User: The target is Ala-tRNA(Pro) hydrolase from Alphaproteobacteria.

Target sequence: MTSSREQALFSQLESLNIVTETHNHAAIFTVAEGEGQRKSRAGRHTKNLFLKDKAGAYVLICAVNDTQIRLNRLHKPLGTKRLSFGKPEALIEKLGVKPGSVTLFSIINDMGSEVRLVLDKALFSYERVWFHPLRNTASTAIYTKDILKFAKALNHEPTVIDFKALNEDSPLG

Starting minibinder sequence: EIILTEEMYEYLLQGDMYFEFIEILLEDYEKGEVDPEDFLDEFFYLAGFVYYYYDKFFNEFFYYNQ

Folding the sequences together gives this model.
Amino acid sequence: MTSSREQALFSQLESLNIVTETHNHAAIFTVAEGEGQRKSRAGRHTKNLFLKDKAGAYVLICAVNDTQIRLNRLHKPLGTKRLSFGKPEALIEKLGVKPGSVTLFSIINDMGSEVRLVLDKALFSYERVWFHPLRNTASTAIYTKDILKFAKALNHEPTVIDFKALNEDSPLG
Amino acid sequence: EIILTEEMYEYLLQGDMYFEFIEILLEDYEKGEVDPEDFLDEFFYLAGFVYYYYDKFFNEFFYYNQ
């Protein structure tokens, strides 16, 4: 079932001339069916983290699914206090999505640009990546070149982090 | 034959994600990169998310596979 917010998302993408492909997930499937579906889709899956610090900063990190992210190393390069996962209530308030549906696309609901967008540099090593379209029952592929276009249009200038490089550095004691 | 709904699968993926962060936190703690008080606070906070999502997964799993 497509919500009015999802309709607004796709209208915005269309108005920006951003080409996407949406794949609805099967409602009921066997384990074998699920594995086959995931292996056959072109493009990289992502993970999306909604984080907060003690000073009231909120951060959305969008990363390639297999990128290792060490939370204890993020506050210094981002200029925040130490980061932890945001609570579900704040997620709904700030990004308008339920837990499990955190996505790049949720910045469309952050009208005041109160959540800082952080992008994994590794995303740009792929031609297309998948994000949930504000619901976890589908995935939407977007060309990685259009991520910056989308973010800029919604006043969410991203910080790009090379997590592999950050993980190789020792944090200062 | 094992049946999964989309919601079960998403609960499992979310739980797995939080569990991965616990594994990273443990590794960082063993390296001396996180002091014990911060470790305990973050560990139990993450464990709460893991428990929540795996509990949701198993409740749905048994509903559809009983």

Reply: All structures here are computed, so every effect on binding is a prediction rather than a measurement.

User: Is the first trial, L4V, E7Q and I24Q in the binder, good or bad for binding?

Reply: Good, by a large predicted margin. Where binder Ile24 rests against target Gln68 and Arg70, Gln24 hydrogen bonds to the backbone of target Ile69 and Leu71 while still touching Arg70. Binder Glu7 has no stable partner, but Gln7 bonds with the backbone of target His25 and Asn136 and meets Thr137. Val4 keeps the binder strand paired with target Phe29, though it loses Val31. The new hydrogen bonds plausibly help, but no substitution can be credited alone. All three carry forward.

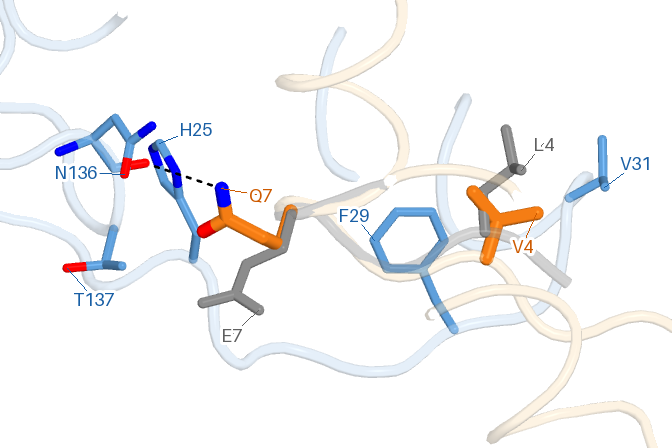
L4V and E7Q near target His25, Phe29 and Asn136, with the old binder overlaid on the new pose, old side chains gray, new ones orange and target residues blue. Throughout, dashed lines are the polar contacts of just the one model drawn; the text goes by what most predictions agree on, which may be fewer bonds.

User: What is the net effect of adding E10Y and F21L to the best design so far?

Reply: A large net loss in predicted binding. On the binder's first helix, Glu10 hydrogen bonds to target His132, and Phe21 sits among target Leu49, Ile69, Leu71 and Phe85. The variant cannot be placed reliably, so its contacts are unknown. Leucine may underfill that hydrophobic patch, or tyrosine may fit poorly by His132.

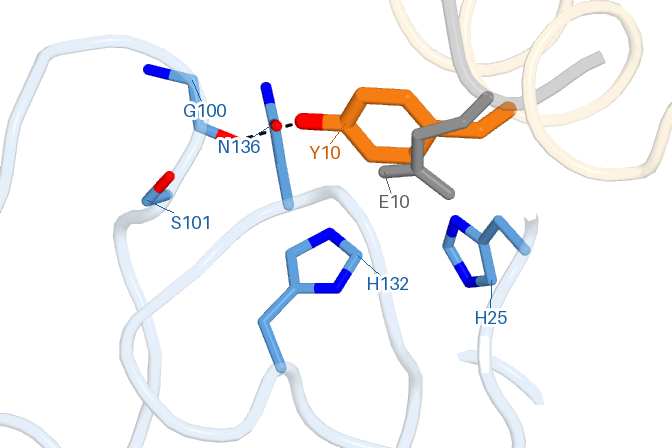
E10Y beside target His25, His132 and Asn136.

User: Does Y18I weaken or strengthen the binder's grip?

Reply: It weakens the predicted grip. Binder Tyr18 lies against target Phe85, whereas Ile18 makes no lasting contact. A shorter, branched side chain probably cannot reach that ring.

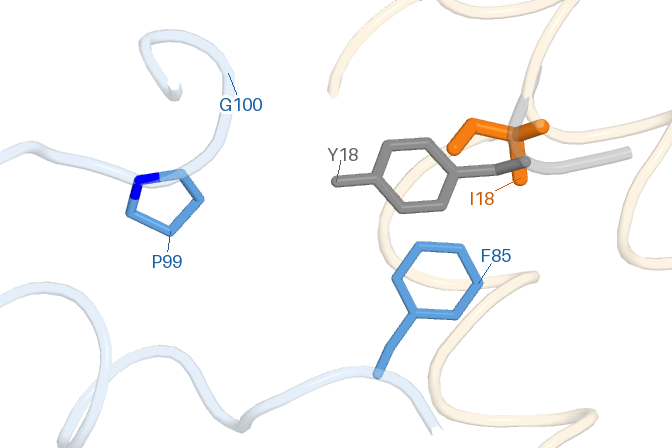
Y18I near target Phe85, Pro99 and Gly100.

User: Determine whether binding rises after Q7D.

Reply: No, predicted binding stays flat. Binder Asp7 only grazes target His25 and Asn136, giving up the hydrogen bonds of Gln7. This suggests those bonds are dispensable here, although Gln7 stays in the design.

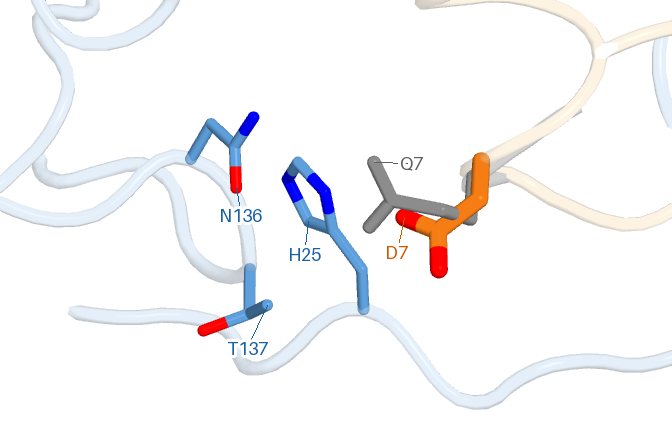
Q7D beside target His25, Asn136 and Thr137.

User: Good or bad for binding: T5K, E6H and Q24W?

Reply: Bad, with a large predicted loss. Beforehand, binder Thr5 touches target Ile28, binder Glu6 forms a salt bridge with target Arg41, and binder Gln24 bonds to the target backbone. Afterward, no dependable binding arrangement emerges. Losing the acid or the amide could matter, but the trial cannot separate the causes.

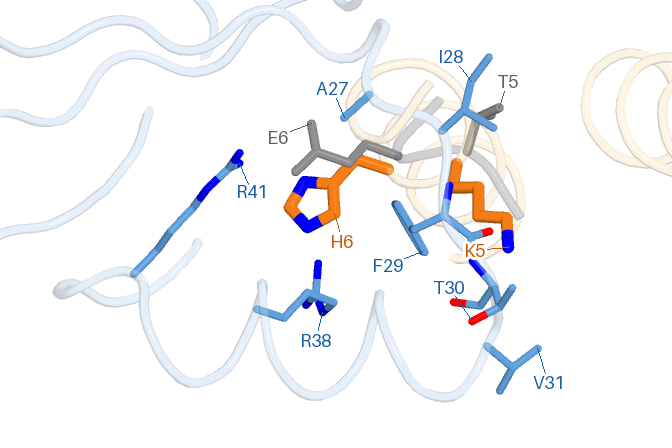
E6H and T5K, overlaid on the earlier design's pose, near target Ile28, Phe29 and Arg41.

User: What net effect do E6L, E20Y and Q24W have?

Reply: A large net loss in modelled binding. Binder Leu6 cannot keep the salt bridge to target Arg41, and binder position 20 goes from faint contact to nothing steady. Binder Trp24 lies along target Gln68, Ile69, Arg70 and Asn72 without glutamine's hydrogen bonds. The binder shifts, and its strand unpairs from target Phe29. Tryptophan's bulk may contribute, but this trial, like the previous one, also removes Glu6.

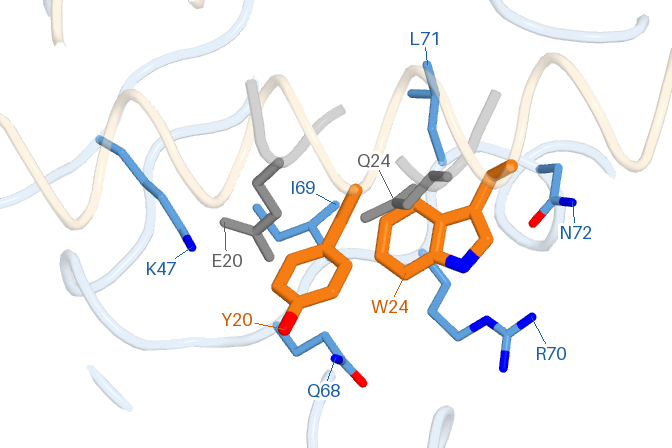
Q24W and E20Y near target Lys47, Gln68, Ile69 and Arg70.

User: Do E6S, M17Y and D41Y weaken or strengthen the grip?

Reply: They weaken it greatly in the prediction. Binder Ser6 and Tyr17 gain hydrogen bonds to the backbone of target His25 and Asn48, respectively. However, the salt bridges from binder Glu6 to target Arg41 and from binder Asp41 to target Lys87 disappear. Charge pairing may be worth more than the added bonds, though the larger residue at 17 could also be responsible.

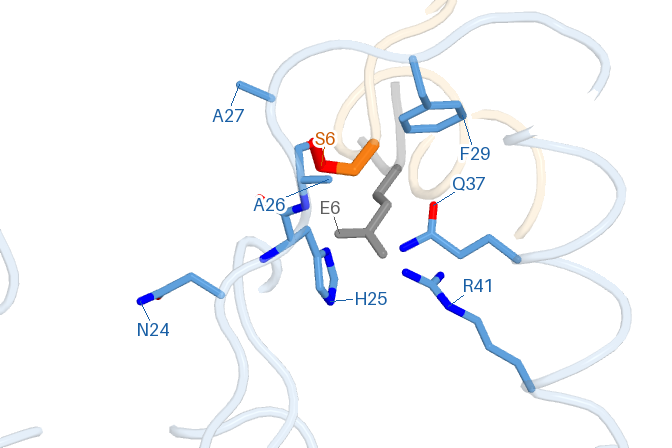
E6S near target His25, Phe29 and Arg41.

User: Does binding rise after L46I?

Reply: No, it is predicted to stay level. On the binder's second helix, Leu46 and Ile46 both touch target Phe85, which seems to accept either hydrophobic shape. Leu46 stays.

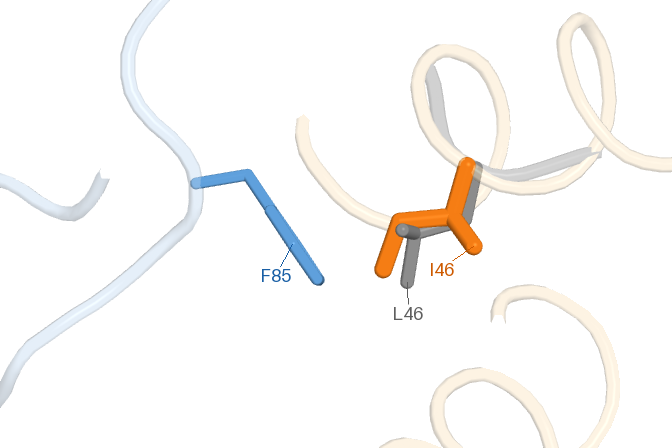
L46I beside target Phe85.

User: Are T5I, E10G and F21I good or bad for binding?

Reply: Bad, according to the prediction. Binder Ile21 retains target Leu71 and Phe85 but misses Leu49 and Ile69, which phenylalanine reaches. Binder Gly10 loses the bond to target His132, while binder Ile5 adds contact with target Ala27. Poorer coverage of the hydrophobic patch is a plausible cause, as is putting flexible glycine in a helix.

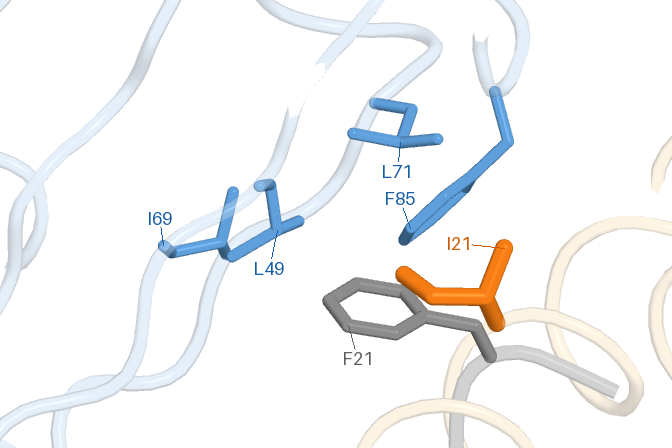
F21I among target Leu49, Ile69, Leu71 and Phe85.

User: What is the net effect of F21K alone?

Reply: A large net loss in predicted binding. Binder Phe21 nestles in the target's hydrophobic patch, but the Lys21 variant has no trustworthy placement. This isolates position 21 as important, probably because a charged amine is a poor replacement for a ring among nonpolar side chains.

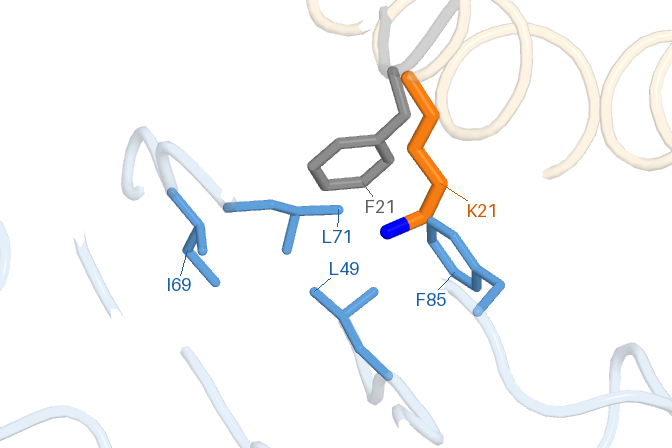
F21K, overlaid on the earlier design's pose, among target Leu49, Ile69, Leu71 and Phe85.

User: Does Y53F weaken or strengthen the grip?

Reply: It strengthens the predicted grip. Tyr53, on the binder's second helix, hydrogen bonds to the backbone of target Pro99 and Gly100. Phe53 simply rests against Gly100, which binder Gln14 now touches too. A hydroxyl must shed water to bond at an interface, and here it may not repay that cost. Y53F joins the best design so far.

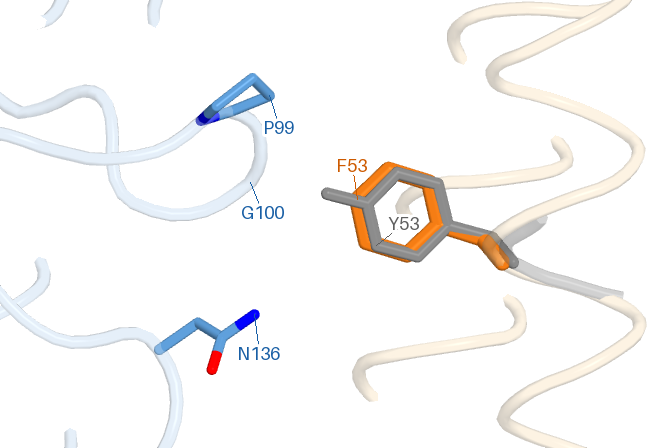
Y53F near target Pro99, Gly100 and Asn136.

User: Determine whether binding rises after Y45F.

Reply: No, computed binding stays flat. Binder Phe45 loses tyrosine's hydrogen bond to the backbone of target Gly86 but remains against Phe85, Lys87 and Pro88. The ring appears to be sufficient, though Tyr45 is retained.

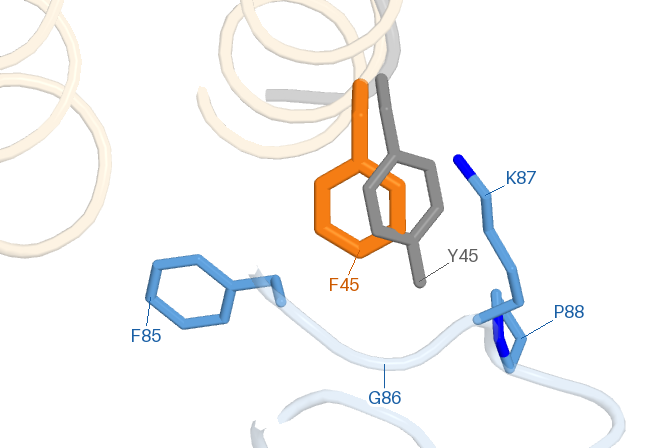
Y45F beside target Phe85, Gly86, Lys87 and Pro88.

User: Good or bad for binding: E10N, F21M and F49Y?

Reply: Bad, and the predicted drop is large. Binder Glu10 normally bonds to target His132, binder Phe21 covers the hydrophobic patch, and binder Phe49 touches target Pro99. The variant's placement is too uncertain to give new contacts. The loss fits a need for Phe21, but the other substitutions may share the blame.

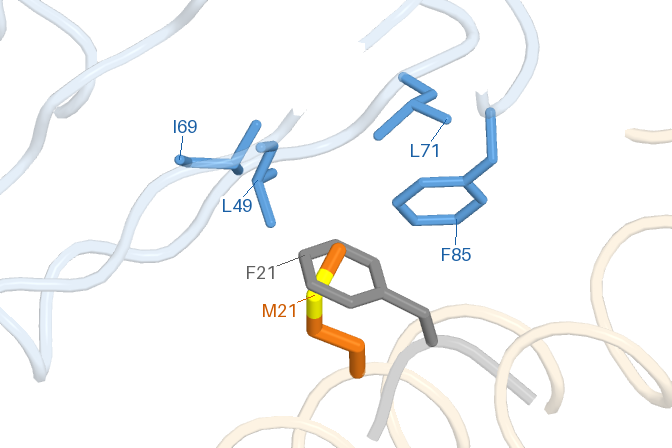
F21M among target Leu49, Ile69, Leu71 and Phe85.

User: What net effect does I3L have?

Reply: No net effect is predicted. At this binder strand position, both isoleucine and leucine merely brush target Ile28 and Phe29, so there is probably little to gain or lose. Ile3 stays.

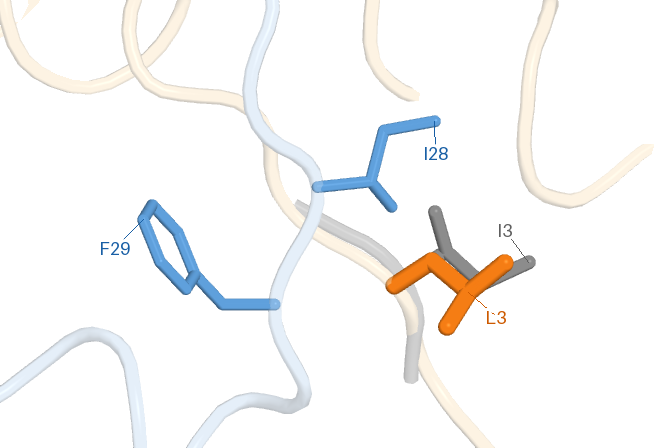
I3L beside target Ile28 and Phe29.

User: Does Y18N loosen or tighten the grip?

Reply: It loosens the modelled grip. Binder Asn18 loses tyrosine's contact with target Phe85, and backbone bonds from binder Glu6 and Gln7 to target His25 also vanish. Both a polar and a nonpolar smaller residue fall short at 18, suggesting that the ring's reach matters.

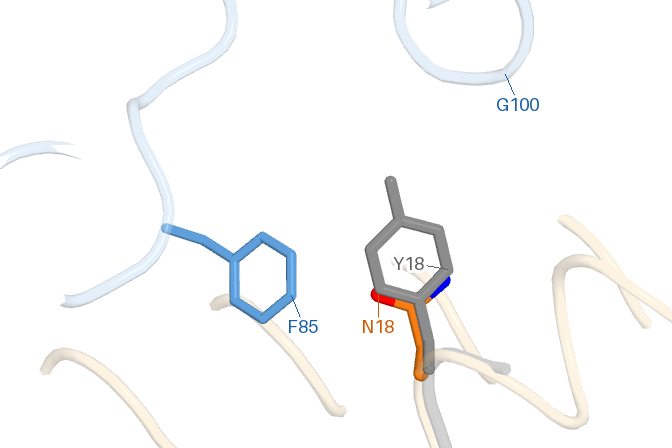
Y18N near target Phe85 and Gly100.

User: Does binding rise after E10D and F49L?

Reply: Yes, predicted binding rises. Binder Asp10 keeps glutamate's contact with target His25 and its hydrogen bond to His132, while binder Leu49 touches target Pro99 as phenylalanine does. Elsewhere, binder Thr5 regains target Ile28, and binder Glu6 loses target Ala27. Smaller side chains may fit more comfortably, but the contacts do not clearly explain the gain. Both substitutions carry forward.

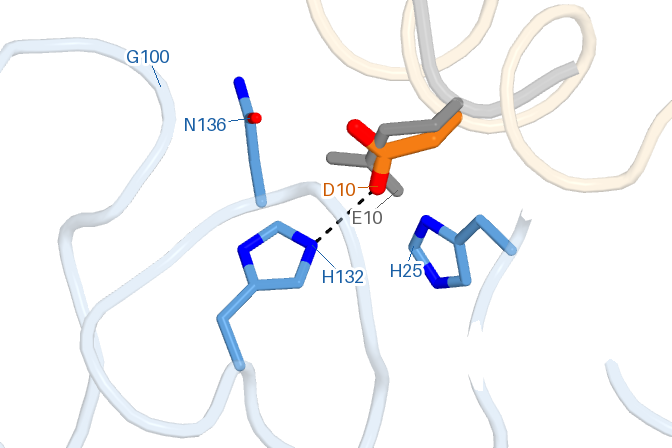
E10D near target His25, His132 and Asn136.

User: Is E27S good or bad for binding?

Reply: Neither, in the prediction. Neither Glu27 nor Ser27 of the binder holds a steady contact with the target, which likely explains the indifference. Glu27 stays.

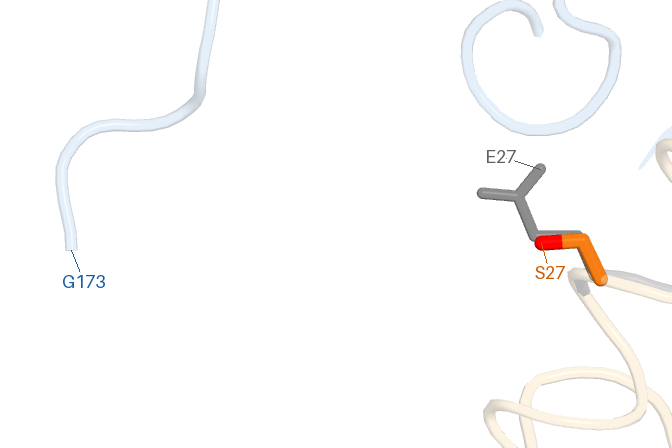
E27S shown with target Gly173.

User: What is the net effect of E1L, Q7I and D38P?

Reply: A net loss in predicted binding. Binder Leu1 still touches target Thr30, and binder Ile7 trades hydrogen bonds for contact with target Thr137. Binder Pro38 loses aspartate's salt bridge to target Lys54, and the bridge from binder Glu42 to target Arg82 also goes. Since position 7 tolerates aspartate in an earlier trial, proline in the second helix is a reasonable suspect, though unproven.

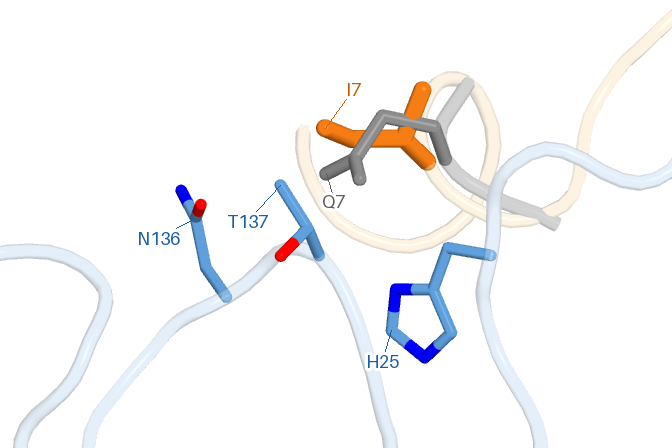
Q7I beside target His25, Asn136 and Thr137.

User: Which design is best overall?

Reply: The one carrying L4V, E7Q, E10D, I24Q, F49L and Y53F. It is predicted to bind far better than the start, with a confidently modelled interface.

Final sequence: EIIVTEQMYDYLLQGDMYFEFIEQLLEDYEKGEVDPEDFLDEFFYLAGLVYYFYDKFFNEFFYYNQ

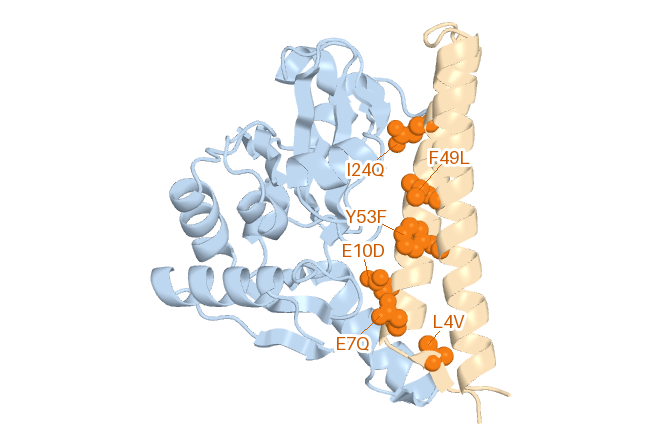
The final complex, with the target pale blue, the binder pale orange and side chains that differ from the start as orange spheres.

User: What does this target want from a binder?

Reply: The predictions favor aromatic rings on its hydrophobic patch: binder Phe21 against target Leu49, Ile69, Leu71 and Phe85, and binder Tyr18 against Phe85. Nearby, binder position 45 accepts tyrosine or phenylalanine, and 46 accepts leucine or isoleucine. By target Gly100, phenylalanine is preferred to tyrosine at binder position 53.

Other preferences rest on combined substitutions and are less certain. They include binder Gln24 bonding to the backbone of target Ile69 and Leu71, binder Asp10 at target His132, binder Leu49 at target Pro99, and binder Val4 pairing with target Phe29. Acids at binder positions 6, 38 and 41 complement target Arg41, Lys54 and Lys87.

The predictions argue against lysine at 21 and smaller side chains at 18. They also disfavor combinations that remove the ring at 21, strip those acids, or put tryptophan at 24 or proline at 38.